The target is the chaperone modulator CbpM from Flavobacterium.

Target sequence: MENTELIIVEVFCAEYRVEPALIEELNEFGLIDFVQTNGQNYIHSDHLRQIEKIIQFHNELNINKEGIEVILDLLERINTANQHAKYLQDKLRLYE

Starting binder sequence: MSKEEIAKKIRKLLSSPDFNISEDDMEGVENLILNLVEKGGKVSDPEKYEEMMEAAGKELFPDNPELFFQ

The predicted pose of the binder on its target:
């Protein structure tokens, strides 16, 4: 159960060459969540790939945090719509 | 940065398995993000947000846009 890997936010920023102010801004905005324990902020390792993508949207494509939120919401809506479409398609196959 | 270079970066970012984007949806999502980048990468107000979501539903689910808005 406790096979959880946490990375200190400062270590993440140094290793991935990310400005600490950016990570703090993304957290305050709600795009990334810290795990706080023992007076330290951590990033859960399960979220690393998505956090990397958020940073790449910002740094490589110059999309601000508000735009990144729209993109992530768009992607979630697409997944939900596809799941709903599959559900309806599976129901229709009951009559074949 | 050229339009083609931007599109290539978008495709690379979208290919992550964490986004779970189907092959059928990929071109539409790329076009939507490319359009955002060409407008300076900003969504500055709620009306623009609603316009983007409406455009996304029409682009990605043209026959059944209601699937996007449920």
């Amino acid at each position: 159960m406790e096979n959880t890997e946490l990375i200190i936010v400062e270590v993440f920023c140094a290793e991935y060459r990310v400005e600490p102010a950016l990570i703090e801004e993304l957290n305050e905005f709600g795009l990334i969540d810290f795990v706080q324990t023992n007076g330290q902020n951590y990033i859960h390792s399960d979220h690393l790939r998505q956090i990397e993508k958020i940073i790449q949207f910002h740094n490589e494509l110059n999309i601000n945090k508000e735009g990144i939120e729209v993109i992530l919401d768009l992607l979630e809506r697409i997944n939900t719509a596809n799941q709903h479409a599959k559900y309806l398609q599976d129901k229709l196959r009951l009559y074949e | 940065m050229s339009k083609e270079e931007i599109a290539k970066k978008i495709r690379k970012l979208l290919s992550s398995p964490d986004f779970n984007i189907s092959e059928d949806d990929m071109e539409g999502v790329e076009n939507l993000i490319l359009n955002l980048v060409e407008k300076g990468g900003k969504v500055s107000d709620p009306e623009k947000y609603e316009e983007m979501m409406e455009a996304a539903g029409k682009e990605l689910f043209p026959d059944n846009p209601e699937l996007f808005f449920q």

All structures, and all gains, losses and neutral effects, are computed estimates rather than measurements.

The first mutant, Phe68→Trp in the binder's fourth helix, is a poorer predicted binder than the starting design, which remains the incumbent. Phe68 rests against target Leu74, Arg77 and Ile78, whereas tryptophan makes only a backbone hydrogen bond to Arg77. The indole may be too bulky for this patch.

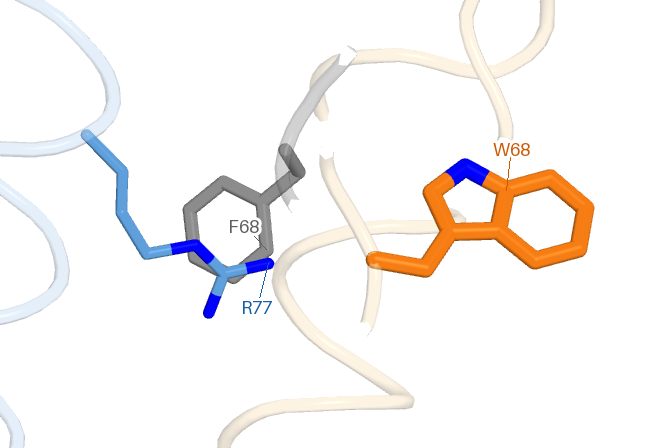
Phe68→Trp beside target Arg77, with the old binder overlaid on the new pose, the old side chain gray, the new one orange and target residues blue. Dashes in these pictures mark polar contacts in a single prediction; the description keeps to bonds found in a majority of the models.

Lys42→Leu, in the loop after the binder's second helix, is predicted to destabilize the complex greatly. Lysine lies against target Asn64, which leucine scarcely reaches, and binder Tyr49 loses its hydrogen bond to target Arg77. A branched hydrocarbon probably suits the polar Asn64 less well than a long, flexible, charged side chain.

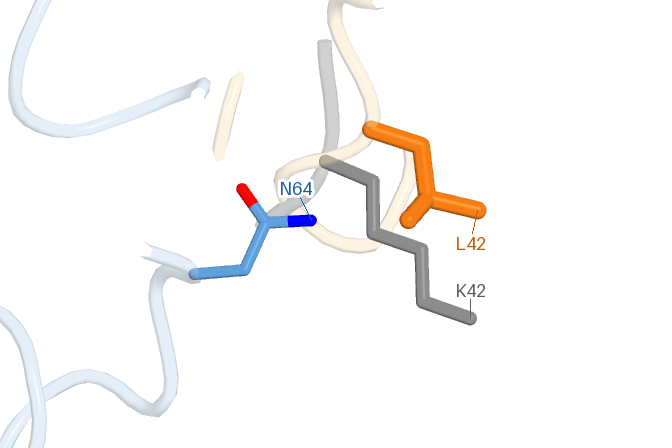
Lys42→Leu beside target Asn64.

With Val43→Ala + Leu67→Met, the modelled interface deteriorates. In the binder's loop, the smaller alanine keeps contact with target Val70 but gives up Gly67. In the fourth helix, methionine trades target His84 for Ala81 and Ala85. Binder Tyr49 again loses its bond to target Arg77, and the cost cannot be assigned to either edit alone.

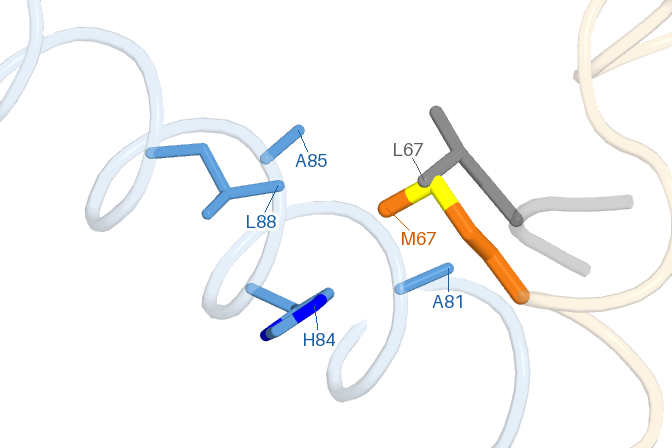
Leu67→Met with target Ala81, His84, Ala85 and Leu88.

Leu13→Ile, in the first helix, gives a better predicted binder and becomes the incumbent. Isoleucine retains leucine's contacts with target Gln56, Phe57 and Leu61 and adds Lys53, although binder Leu36 loses touch with target Gly67. Since the two side chains are isomers, the gain probably reflects a better match of shape.

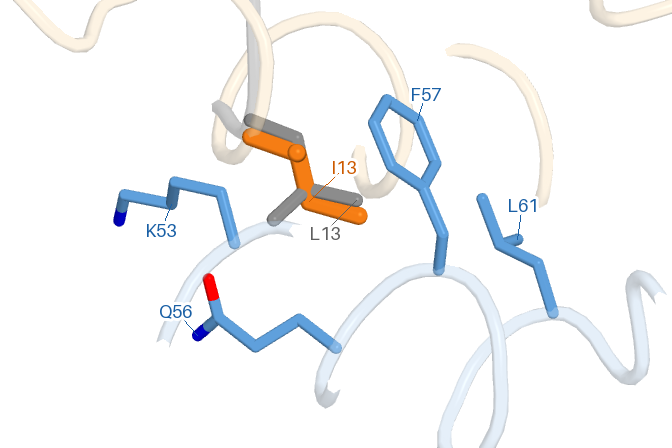
Leu13→Ile among target Lys53, Gln56, Phe57 and Leu61.

The mutant Lys9→Ala + Phe19→Thr + Gly41→Tyr is a far poorer predicted binder. Ala9 still meets target Leu61, but loop residue 19 exchanges aromatic packing against target Lys53, Leu72 and Leu75 for a hydrogen bond to Lys53. Tyr41 lacks glycine's backbone hydrogen bond with target Asn64, and the salt bridge from binder Asp18 to target Arg49 also disappears. Any of these losses could contribute.

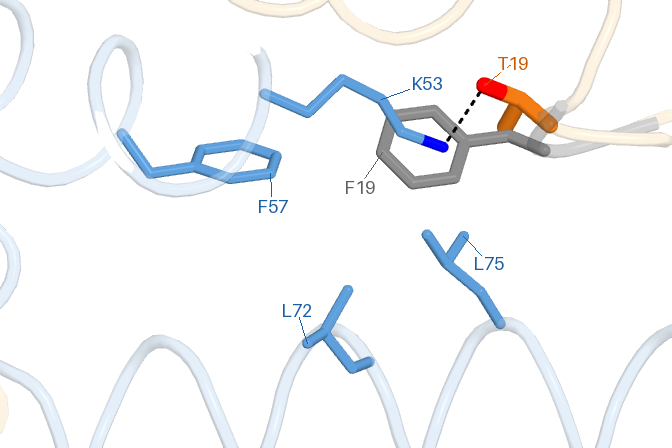
Phe19→Thr with target Lys53, Phe57, Leu72 and Leu75.

Lys9→Val + Met52→Phe is predicted to stabilize the complex, and both edits are carried forward. In the first helix, valine touches target Glu60 as well as Leu61. In the third, phenylalanine spans target Val70 and Leu74, where methionine reached only Val70. Broader packing is a plausible cause, though the share of each edit is unresolved.

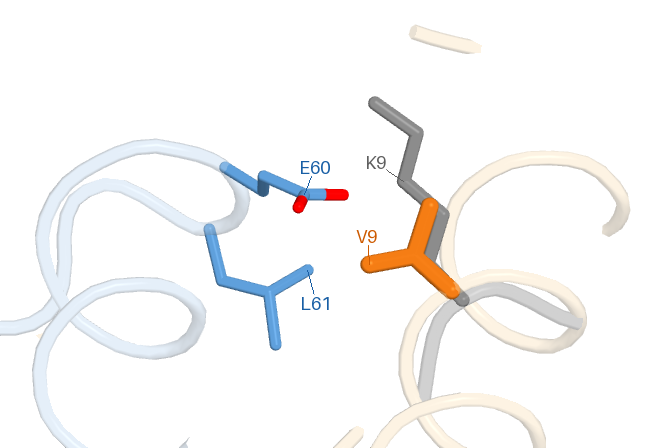
Lys9→Val beside target Glu60 and Leu61.

Leu36→Phe, in the second helix, leaves the modelled interface about as good as before, so the incumbent stands. The ring keeps leucine's contact with target Ile71 and extends to Gly67 and Val70. The contacts do not explain why this wider reach brings no gain.

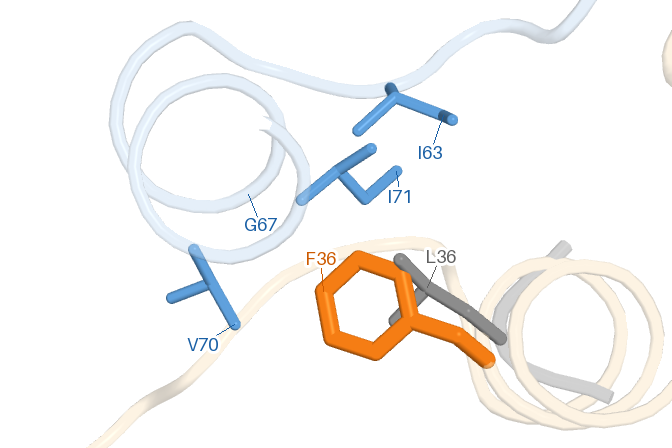
Leu36→Phe with target Ile63, Gly67, Val70 and Ile71.

Under Val9→Lys + Ile13→Leu + Met53→Lys, the modelled interface deteriorates sharply. The two reversions surrender contacts with target Glu60 and Lys53. In the binder's third helix, Met53 had rested on target Val70, Asp73 and Leu74, and its replacement instead puts a positive charge near target Arg77. Repulsion may therefore compound the cost of undoing the isoleucine edit.

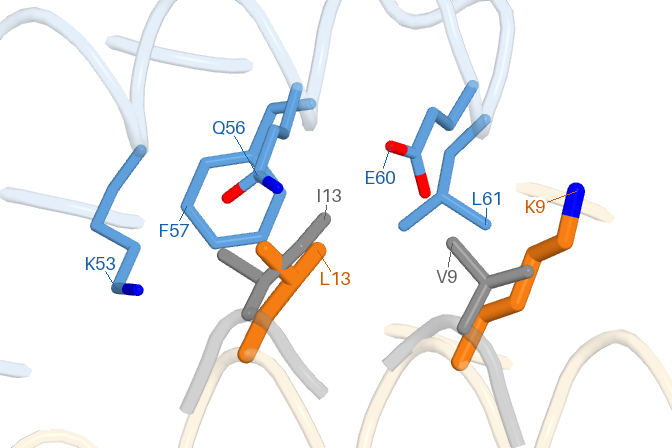
Ile13→Leu and Val9→Lys with target Lys53, Gln56, Phe57, Glu60 and Leu61.

Lys42→Leu + Leu60→Asp + Gln70→Asp yields a much poorer predicted binder, and its pose shifts. Binder residue 42 parts from target Asn64, and residue 60, in the third helix, from target Ile78, a nonpolar partner ill suited to aspartate. The terminal Asp70 forms a backbone hydrogen bond with target Asn62, while that between binder Gly41 and target Asn64 breaks. Lys42→Leu was already damaging alone, so the aspartates' part is uncertain.

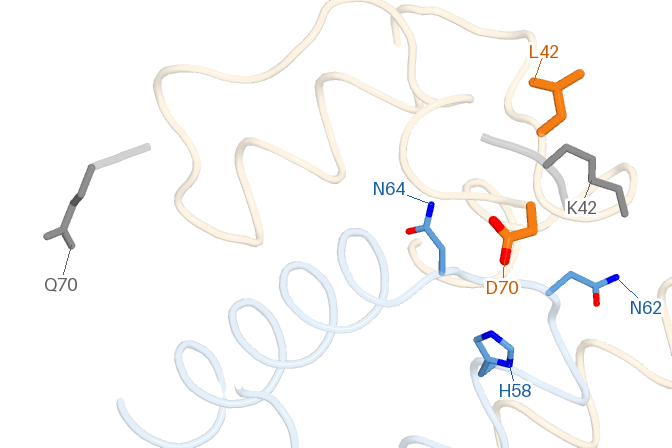
Gln70→Asp and Lys42→Leu near target His58, Asn62 and Asn64, with the old binder overlaid on the new pose.

With Ser22→Pro + Asp25→Phe + Phe68→Leu, the modelled interface improves, making this mutant the incumbent. Loop residue Ser22 had no stable partner, and Asp25 in the second helix offered a hydrogen bond to target Asn82; both replacements lie against target Ile78 and Asn82. Leu68 keeps target Leu74 and Arg77 and also reaches Ile78, which Phe68 no longer did in the preceding incumbent. Together the edits surround Ile78 with nonpolar groups, which may explain the gain.

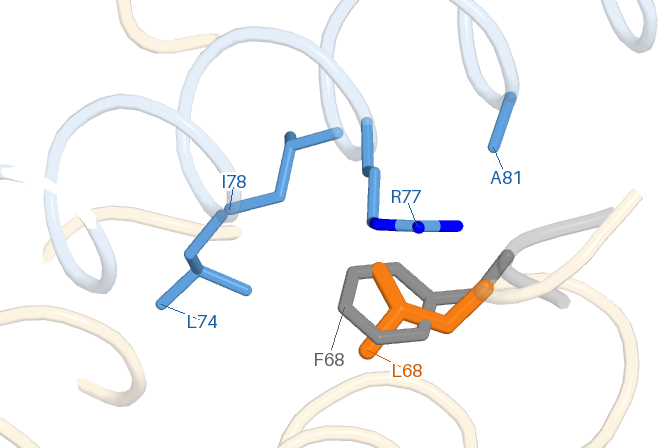
Phe68→Leu with target Leu74, Arg77, Ile78 and Ala81.

Phe52→Val is predicted to destabilize the complex. Valine preserves the contact with target Val70 but not Leu74, and neighbouring binder Met53 loses target Arg77. Although hydrophobic, valine appears too short to bridge successive turns of the target helix.

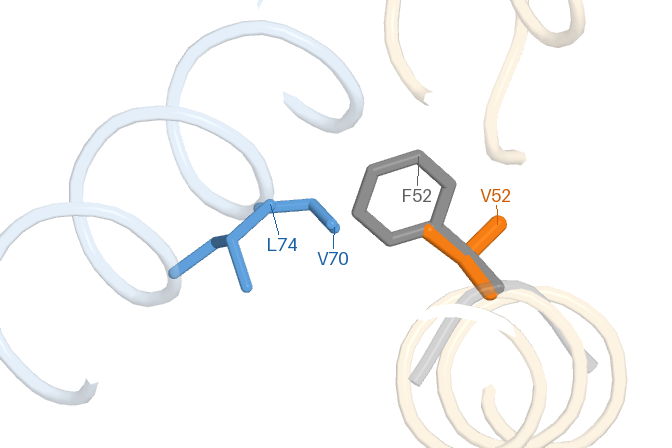
Phe52→Val beside target Val70 and Leu74.

The mutant Ile10→Met + Ile13→Phe + Leu67→Ile is a far poorer predicted binder. In the first helix, Met10 only grazes target Leu61, and Phe13 gains target Glu60 while losing Lys53 and Leu61. Binder Val9 and Lys12 lose, respectively, their packing and salt bridge with that glutamate. Ile67 settles against target Ala81, but this seems insufficient to offset the disturbed fit of the first helix.

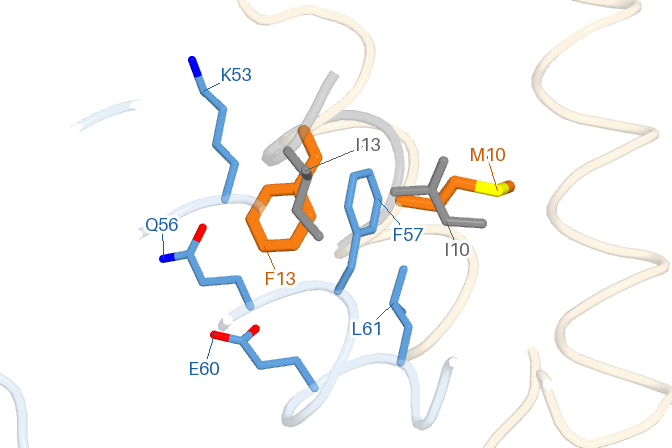
Ile13→Phe and Ile10→Met with target Lys53, Gln56, Phe57, Glu60 and Leu61.

Val9→Ile has essentially no effect on predicted stability, and valine is retained. Both β-branched side chains contact target Glu60 and Leu61, so the extra carbon apparently finds nothing further to cover.

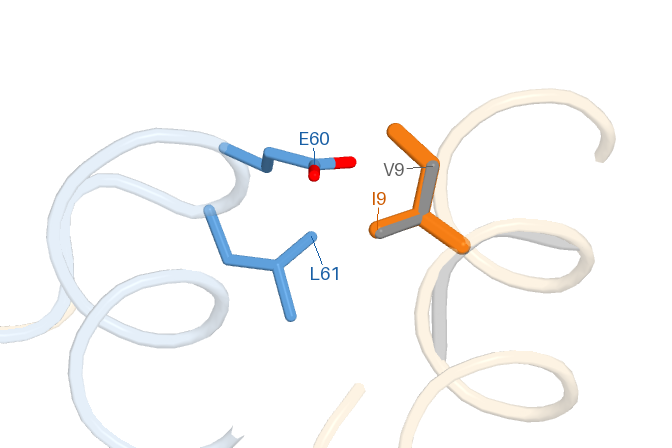
Val9→Ile beside target Glu60 and Leu61.

After Phe52→His, the modelled interface deteriorates severely. Histidine holds neither target Val70 nor Leu74, and binder Val43 and Phe61 lose target Val70 and Ala81, respectively. A polar ring is presumably a poor match for this aliphatic surface. Taken with the valine mutant, the result suggests that the position needs both reach and hydrophobicity.

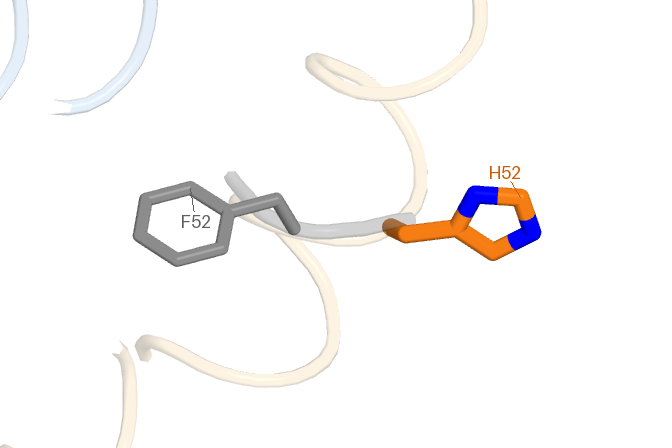
Phe52→His, with the old binder overlaid on the new pose and no target residue near enough to draw.

Lys42→Arg makes a comparable predicted binder, leaving the incumbent in place. Here lysine hydrogen-bonds to the backbone and side chain of target Asn62 and lies against Asn64; arginine keeps only the Asn64 contact. Given the earlier leucine result, a long, basic residue against Asn64 may matter more than those hydrogen bonds.

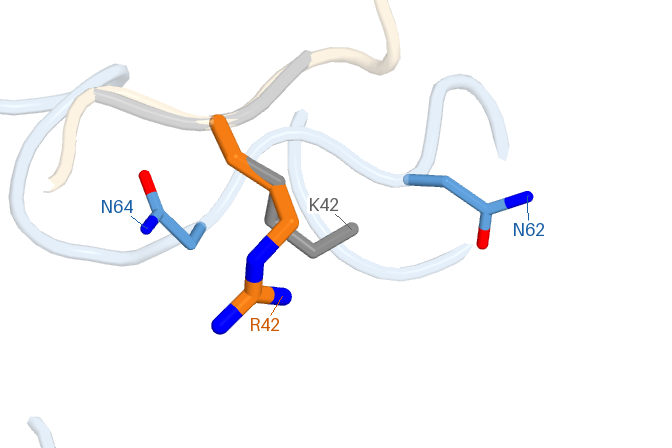
Lys42→Arg beside target Asn62 and Asn64.

Phe25→Tyr + Ala55→Glu + Leu68→Phe is predicted to destabilize the complex. Tyr25 keeps its packing and adds a hydrogen bond to target Asn82, residue 55 in the third helix has no lasting target contact in either form, and Phe68 meets the same partners as leucine. Binder Lys42 loses its bond to the backbone of target Asn62, but packing is gained elsewhere, so the contacts offer no clear explanation.

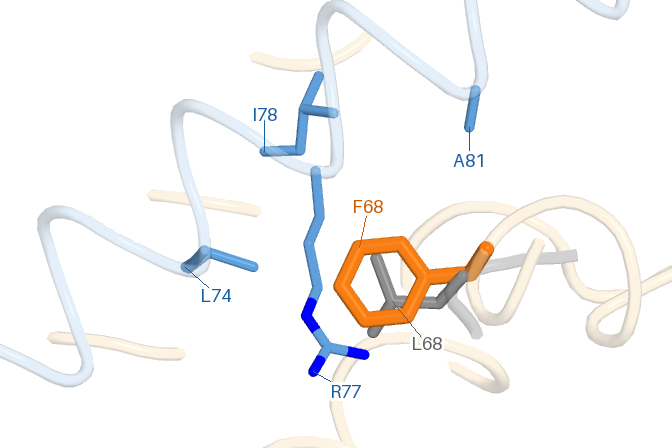
Leu68→Phe with target Leu74, Arg77, Ile78 and Ala81.

The best design overall carries Lys9→Val + Leu13→Ile + Ser22→Pro + Asp25→Phe + Met52→Phe + Phe68→Leu. It is a far better predicted binder than the starting design, and its interface is modelled with confidence.

Final binder sequence: MSKEEIAKVIRKILSSPDFNIPEDFMEGVENLILNLVEKGGKVSDPEKYEEFMEAAGKELFPDNPELLFQ

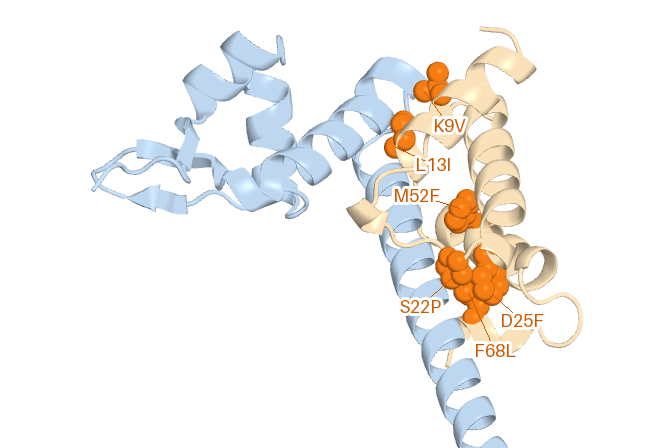
The whole final complex, with the target pale blue, the binder pale orange and side chains that differ from the start as orange spheres.

The predictions favor a binder that covers the target's helical surfaces with well-fitted nonpolar side chains. Around target Phe57 and Leu61, this means isoleucine at binder position 13, supported by Ile10 and by valine or isoleucine at 9, with Phe19 extending the cover to target Leu72 and Leu75. Across target Val70 and Leu74, they favor a large hydrophobic residue, phenylalanine, at binder position 52. Around target Ile78, they favor binder Pro22, Phe25 and Leu68 as a set, alongside Leu60. At the polar target loop bearing Asn62 and Asn64, they favor lysine or arginine at binder position 42, flanked by the backbone hydrogen bonds of Gly41 and Val43.

The clearest things to avoid in the binder, according to the same predictions, are leucine at 42, a short or polar side chain at 52 and tryptophan at 68. Combined edits also cast doubt on phenylalanine at 13, threonine at 19, tyrosine at 41, lysine at 53 and aspartate at 60. Extra bulk at 9 or 36 is tolerated but brings no computed advantage.